Side-chain changes in a minibinder against a Bacteroidota ankyrin repeat domain-containing protein

The binder covers a mostly helical surface of an ankyrin repeat domain-containing protein from Bacteroidota, where leucine, isoleucine and tryptophan side chains lie among charged and polar ones. All structures and binding effects described here are computed, and none is an experimental finding.

Target sequence: MRYSLGGKNNTPYLGSMQYPAKVLLAWGEAISGNRQLLDWLMKNGYPELGMTCHAIRLVDTARAWLMSNGHPHLMALVNGAEGNKNAIVWLHQYGYTYLADMALGADNDDDAIQRLISAEQREWAGVALKIRSVKNQIEERHNDVHSLSPD

Starting binder, with 69 residues in two helices and short loops: MKKLKNEENKELFKLLSKAPDDYISVIKKFLDEVDKKKGTKGKEGEEILKEFKKYYNEVLDEIKEEMKK

Folding the sequences together gives this model.
């Protein structure tokens, strides 16, 4: 079953955001830098997932695109991954419980990742860990440019 | 409803088939770090990792079955 509301306790775990498992695996690889899978997402009806990859990597036009094209929940995921607690509150307020856990997990909250695994949201946990890896690399680059401290 | 044409699924299958070690390594790294924090030596993490590996292969099999239609 590719399109699923899950149980009511999982709903609206993604709001109206539902993707086949194969698309979520592709999204995780695109987030990690797989350009061919990013292109696949853009070409095959998932531009919001491709633009999220760019938004994670600080591309402002992609961030604006997400907000202008009805994807504020994806922008909230990105903001939450960057540590914006208001984005986490927003996600919870609008019923995006699993996106909130993904954002928290991407911001190094291991308990959030474990909650996703315990809820059998394996593909979402994988995506969150891929976001975490990219976000942490970007933060390391910011620190290296400013301080050059090896610590 | 059918979402993707055969050619699109074929390309997706090809690209995802090359990627499973990368996906699994990210999950394994997380589980190893959690097990280290808890002082649990790998048992729970190994079971979870096996389930992720199984899941990834099930997704690939699903794409493959869709391509036969």
């Amino acid at each position: 079953m590719r399109y699923s509301l899950g149980g009511k306790n999982n709903t609206p775990y993604l709001g109206s955001m539902q993707y086949p498992a194969k698309v979520l695996l592709a999204w995780g690889e695109a987030i990690s830098g797989n350009r061919q899978l990013l292109d696949w997402l853009m070409k095959n009806g998932y531009p919001e997932l491709g633009m999220t990859c760019h938004a994670i990597r600080l591309v402002d036009t992609a961030r604006a695109w997400l907000m202008s094209n009805g994807h504020p929940h994806l922008m909230a995921l990105v903001n939450g991954a960057e540590g914006n607690k208001n984005a986490i509150v927003w996600l919870h307020q609008y019923g995006y419980t699993y996106l909130a856990d993904m954002a928290l997990g991407a911001d190094n909250d291991d308990d959030a990742i474990q909650r996703l695994i315990s809820a059998e949201q394996r593909e979402w946990a994988g995506v969150a860990l891929k976001i975490r890896s990219v976000k942490n690399q970007i933060e390391e680059r910011h620190n290296d440019v400013h301080s050059l401290s090896p610590d | 409803m059918k979402k993707l044409k055969n050619e699109e699924n074929k390309e997706l299958f090809k690209l995802l088939s090359k990627a499973p070690d990368d996906y699994i390594s990210v999950i394994k790294k997380f589980l190893d770090e959690v097990d280290k924090k808890k002082g649990t030596k790998g048992k729970e993490g190994e079971e979870i990792l096996k389930e992720f590996k199984k899941y990834y292969n099930e997704v690939l099999d699903e794409i493959k079955e869709e391509m036969k239609k």

Binder L12, L15 and L16 on helix 1, with Y56, V59 and I63 on helix 2, cover a patch around target K22, L25, L37 and W40. Binder V26, F30, I48 and F52 cover another around target I113, I117 and L129. Every mutation is in the binder, and each variant is compared with the current lead, initially the starting design.

L16I with V59I is predicted to be harmful. Binder I16 keeps target L25 and adds A26 and L37, while binder I59 meets the same partners as the valine, target A21, K22 and L25. These contacts do not explain the decline, and the pair is dropped.

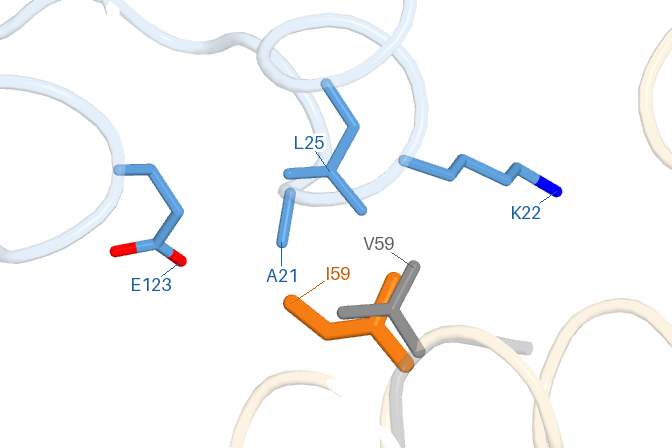
V59I beside target A21, K22, L25 and E123, with the old side chain gray, the new one orange and the target residues blue. Dashes in these pictures mark polar contacts in a single prediction; a bond that most other predictions lack is treated as absent in the text.

I48K with E66I is predicted to be very harmful and is discarded. Binder I48 rests on target I117 and binder E66 has no stable partner, but the variant cannot be placed reliably. Putting a charge against a hydrophobic side chain may contribute.

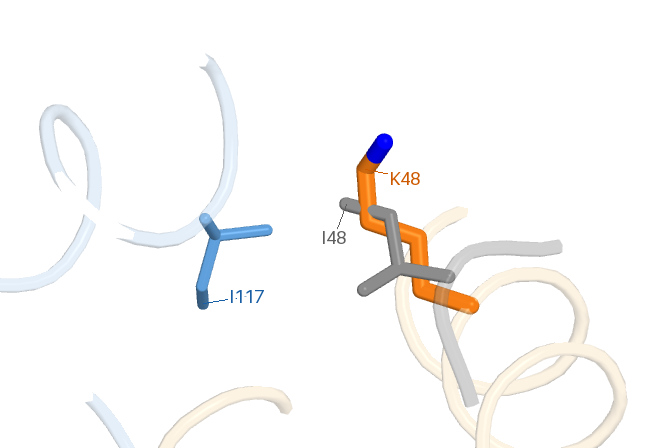
I48K and target I117.

For L16V, A19H, I48V and E62W together, the prediction is strongly harmful, so the starting design stays. The mutations shorten the side chains facing target L25 and I117, enlarge the one facing target E29, and add a tryptophan outside the contact area. Without a dependable pose, the cause remains open.

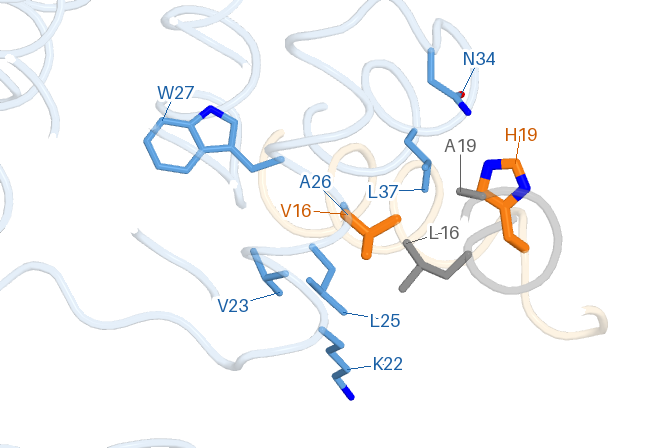
L16V and A19H near target L25, A26, N34 and L37, with the variant laid onto the earlier design's pose.

Combining L4H and V26F is predicted to be very helpful, and this variant becomes the current lead. Binder H4 gives up target W40, while the ring of binder F26 keeps target L129 and K130 and reaches S133. Binder D22 loses both its salt bridge to target K130 and its closeness to the like-charged target E29. Wider packing and less repulsion may help in this setting, but neither mutation is isolated.

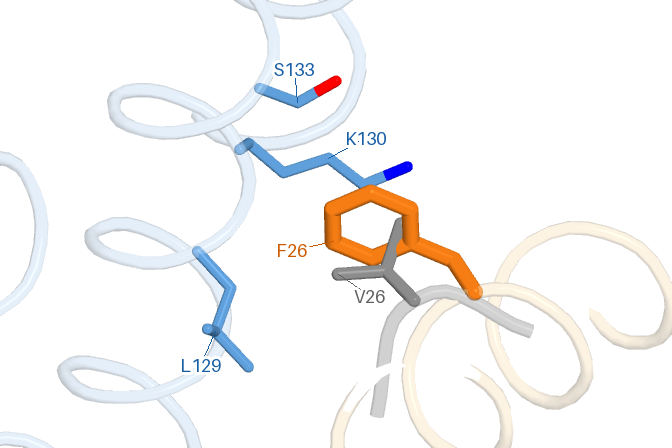
V26F against target L129, K130 and S133.

F30Y, Y55A and V59T are jointly predicted to be helpful and are carried forward. Binder Y30 stays on target I113 and L129 but no longer lies against D110. Alanine at 55 loses a hydrogen bond to the target A21 backbone and packing on L25, only grazing target R122 and E123. Threonine at 59, similar in shape to valine, keeps the same partners. The gain is not evident from these contacts.

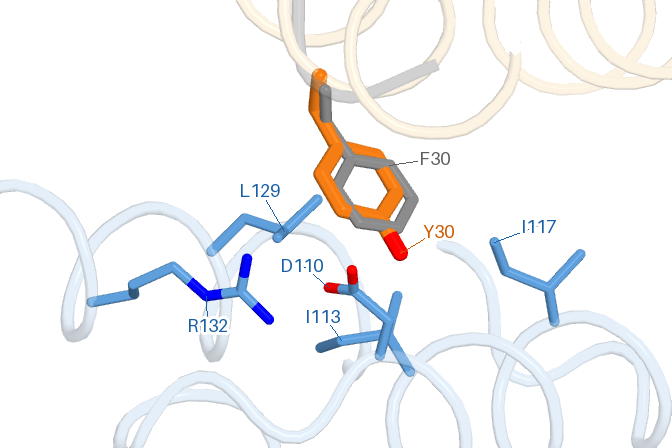
F30Y among target D110, I113, I117, L129 and R132.

K10E with F52T is predicted to be very harmful and is not kept. Binder position 10 has no steady partner before or after. At 52, a ring lying on target I117 and R122 gives way to a small side chain that just brushes R122, though this loss alone need not explain the result.

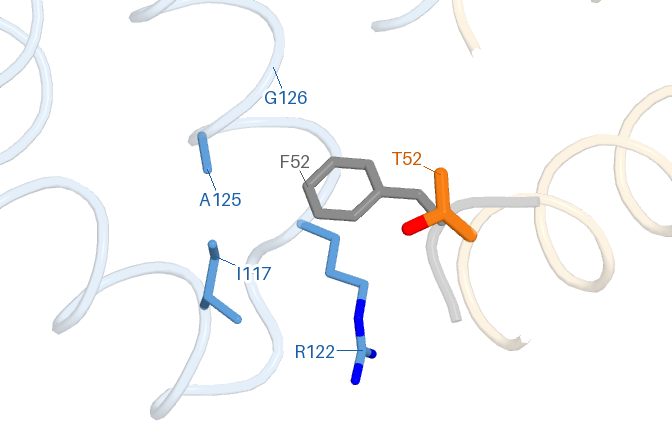
F52T near target I117, R122, A125 and G126.

The set L15I, A19K and I48W is strongly harmful in the prediction and is dropped. Binder I15 retains target Q36 and L37, and binder K19 loses a faint contact with target E29. The tryptophan extends from target I117 to R122, A125 and L129 and hydrogen-bonds to the R122 backbone. However, binder F52 leaves target I117 and binder Y23 leaves target L25, suggesting that the new contacts displace existing packing.

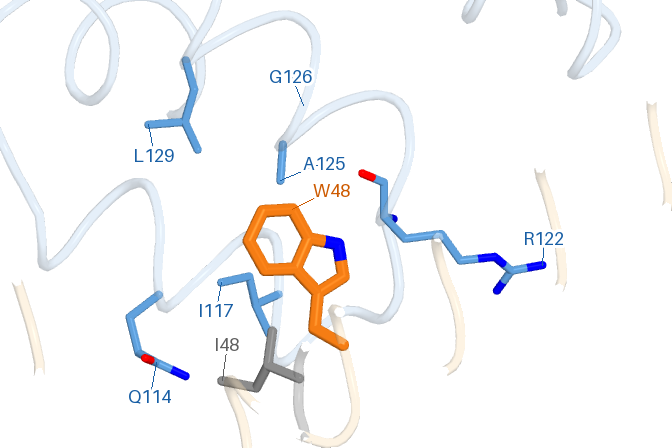
I48W among target Q114, I117, R122, A125, G126 and L129.

E8M, L15M and Y56H together are predicted to be harmful, leaving the current lead in place. The methionines preserve the earlier contacts, including the backbone hydrogen bond from position 8 to target W40. Histidine at 56 scarcely reaches target L25, where tyrosine sits firmly, so poorer cover of that leucine is a plausible cause.

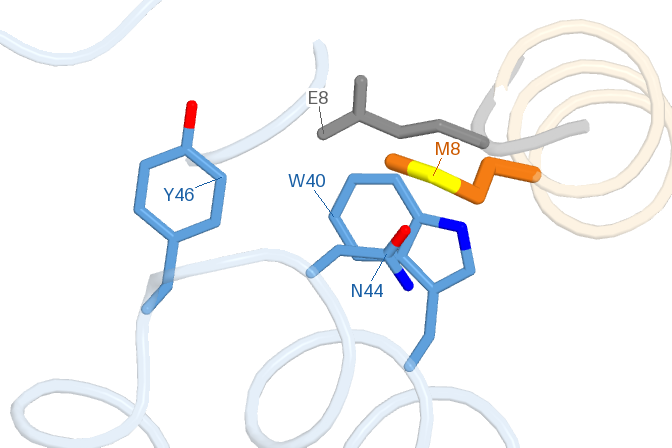
E8M beside target W40, N44 and Y46.

The variant with Y30I, T59R and E66K is predicted to be very harmful and is set aside. Its pose is uncertain. In the current lead, binder T59 lies against target K22 and binder E66 forms a salt bridge with it, so positive charges at these positions could be repelled. The variant also removes the ring covering target I113 and L129.

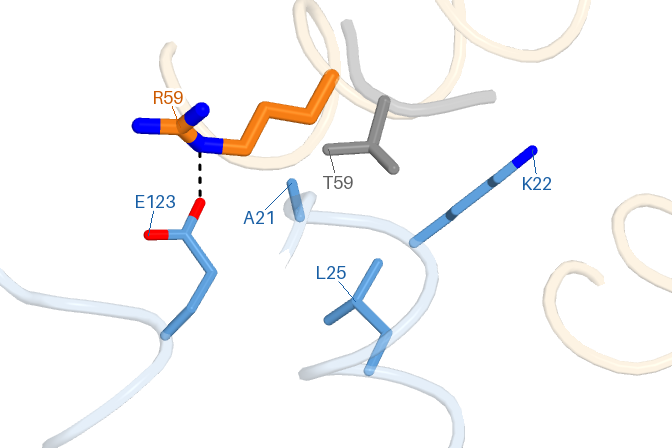
T59R near target A21, K22, L25 and E123.

Pairing N9Y with I27Q is predicted to be highly harmful, and neither is retained. The pair replaces an asparagine hydrogen-bonded to target K22 with a bulky ring, and puts a polar amide where isoleucine skims target G126 and L129. No reliable pose emerges to show which matters.

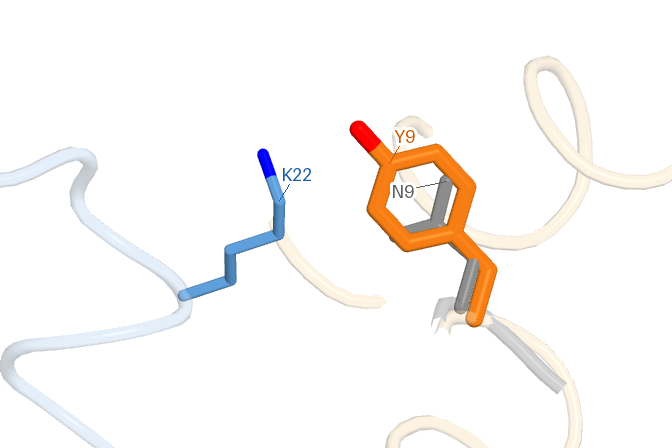
N9Y and target K22.

F13L, A19S, P20K and E51K are predicted to be helpful as a group, and all enter the current lead. Serine at 19 sits more fully against target E29 than alanine, position 51 stays on target R122 despite its reversed charge, and positions 13 and 20 remain without steady partners. Elsewhere, binder E8 gains a hydrogen bond to target N44, binder L16 meets target K22 and binder Y30 meets target D110, while binder E11 leaves target W40. The benefit may come from small adjustments across the interface.

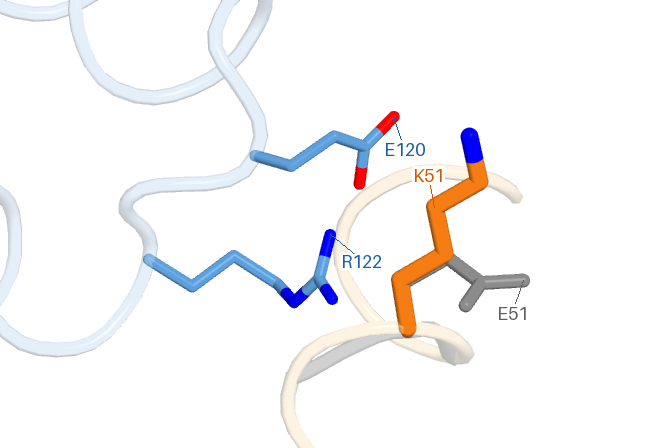
E51K beside target E120 and R122.

For S19I with Y56M, the predicted effect is very harmful, and the pair is rejected. The variant has no trustworthy pose. A branched hydrophobic group may suit the charged target E29 less well than serine, and methionine may not replace the ring on target L25.

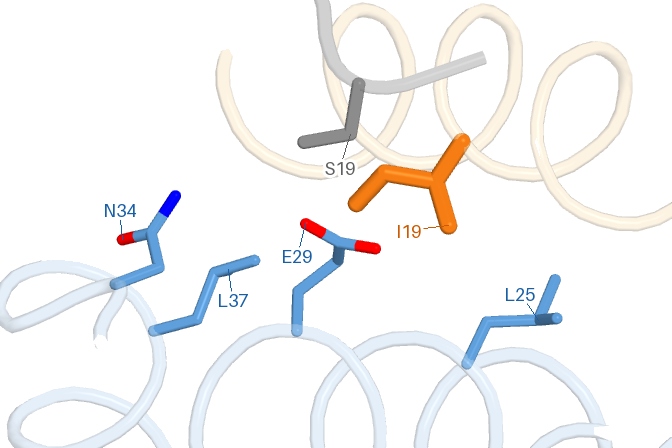
S19I near target L25, E29, N34 and L37.

N9E, L15I, S19H and I48H are predicted to be harmless but bring no gain, so they are not adopted. Binder E9 turns the hydrogen bond to target K22 into a salt bridge, and positions 15 and 48 keep their partners. Binder H19 only brushes target E29 and N34, and binder K51 approaches the like-charged target R122, so gains and losses may cancel.

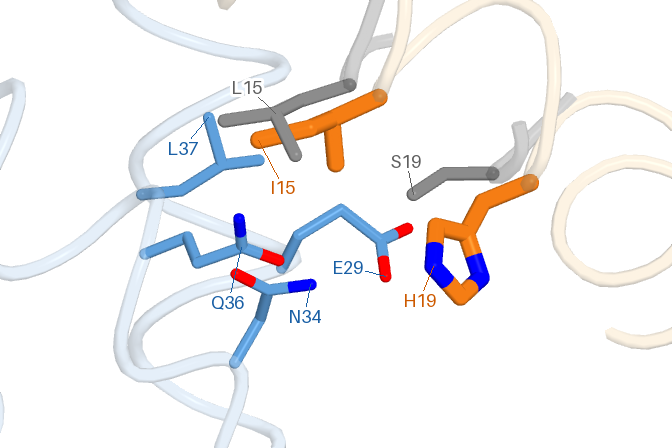
L15I and S19H with target E29, N34, Q36 and L37.

Together, N9L, F26V, Y30F and K51E are predicted to be neutral, and the current lead stands. Hydrogen bonds to target K22 and D110 disappear, and binder V26 makes only light contact with target L129 and K130. Binder E51 stays on target R122. New packing of binder F30 and V34 against target Q114 may compensate, and the ring at 26 appears dispensable in this combination.

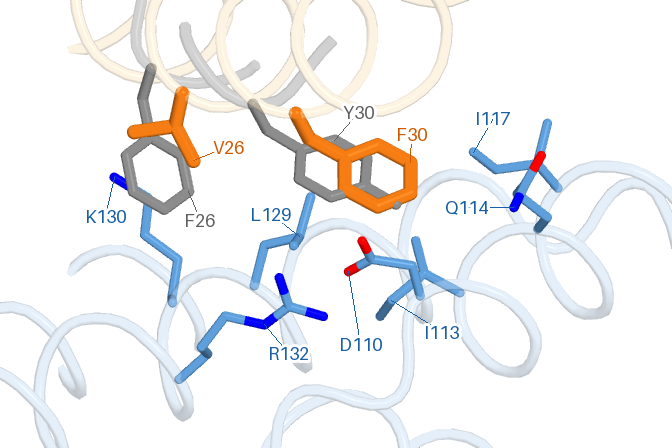
Y30F and F26V near target D110, I113, Q114, L129 and K130.

L16M, Y30F, F52Y and T59M are harmless overall in the prediction, with no advantage to carry forward. Binder M16 trades target K22 for A26, binder M59 keeps the threonine's partners, and binder Y52 adds a hydrogen bond to the target R122 backbone. The loss of hydrogen bonds to target D110 and K22 may offset that addition.

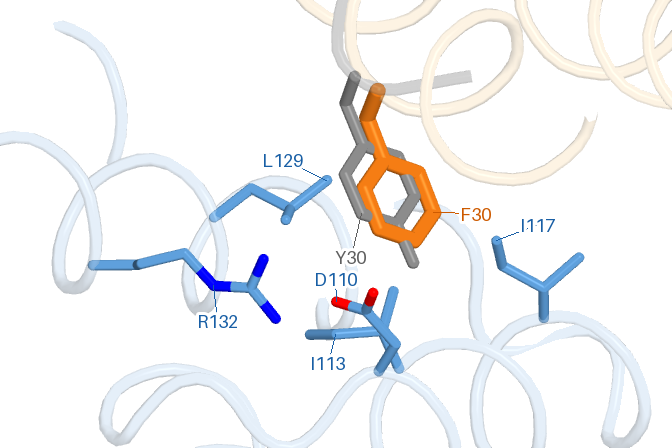
Y30F among target D110, I113, I117, L129 and R132.

N9L with K10E is predicted to be harmless, and the current lead is unchanged. Leucine replaces the hydrogen bond to target K22 with packing, plausibly along the lysine's hydrocarbon stem. Binder position 10 still has no partner, and its tolerance here suggests that K10E alone does not explain the earlier decline with F52T.

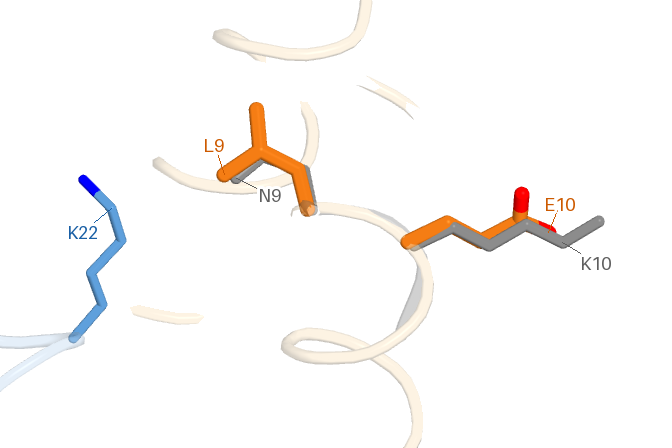
N9L and K10E with target K22.

Introducing Y23V, F26M, Y30R and K37R is predicted to be very harmful, and the set is discarded. Position 23 leaves target L25 and position 26 leaves target S133. Binder R30 forms a salt bridge with target D110 but loses target I113 and nears the positive target R132, while the salt bridge from position 37 moves from target D110 to D111. Binder E8 and N9 also lose their contacts, suggesting a wider shift of helix 1.

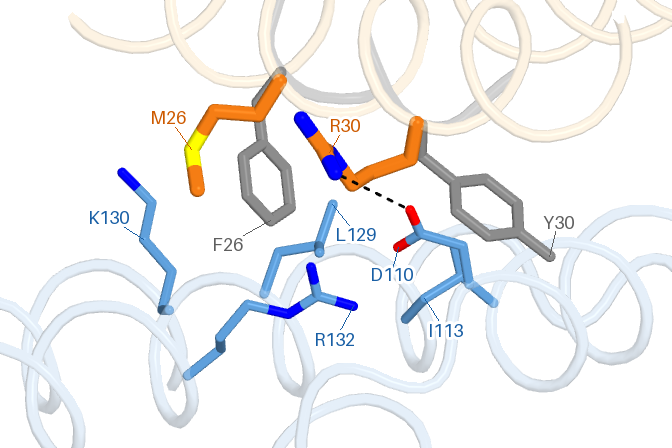
Y30R and F26M near target D110, I113, L129, K130 and R132, with the old binder laid onto the new pose.

M1D, N6K, G39K and F52T are predicted to be neutral together and are not carried forward. Loop positions 1 and 39 and helix position 6 make no steady target contact. Binder T52 again loses target I117 and only grazes R122, and binder N9 loses its hydrogen bond to target K22. The contacts do not explain why F52T is tolerated here when its pairing with K10E is not.

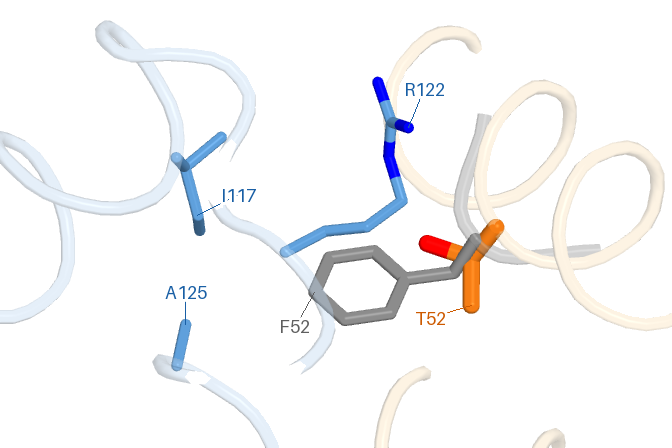
F52T beside target I117, R122 and A125.

The best design overall carries L4H, F13L, A19S, P20K, V26F, F30Y, E51K, Y55A and V59T. It is predicted to be far better than the start, and its interface is modelled with confidence.

Final sequence: MKKHKNEENKELLKLLSKSKDDYISFIKKYLDEVDKKKGTKGKEGEEILKKFKKAYNETLDEIKEEMKK

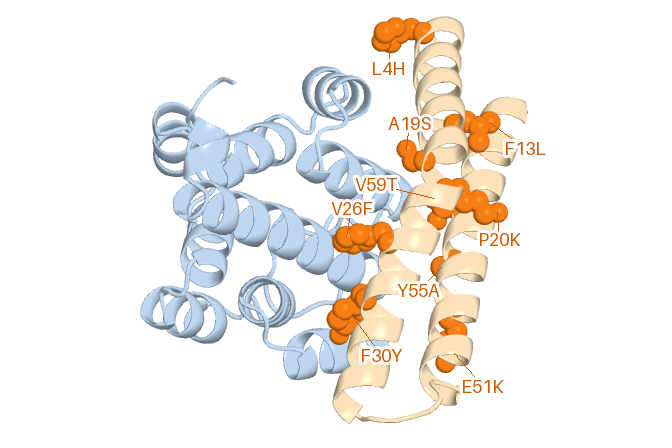
The whole final complex, with the target pale blue, the binder pale orange and side chains that differ from the start as orange spheres.

The predictions favor hydrophobic cover of both target patches. On the first, binder L12, L15, L16, Y23, Y56, T59 and I63 cover target K22, L25, L37 and W40. On the second, binder F26, Y30, I48 and F52 cover target I113, I117 and L129. Position 30 accepts phenylalanine or tyrosine, and the rings at 26 and 52 can be lost in some combinations. Around these patches, the favored design has a small serine at 19 against target E29, binder E8 bonded to target W40 and N44, and salt bridges from binder K37 to target D110 and binder E66 to target K22. Position 9 tolerates asparagine, glutamate or leucine.

The predictions disfavor variants with positive charges at binder 59 and 66, lysine or tryptophan at 48, isoleucine or lysine at 19, a nonaromatic residue at 30, or replacement of Y23 or Y56. Each of these changes comes with other mutations, so these are inferences about combinations, and extra contacts alone do not ensure better predicted binding.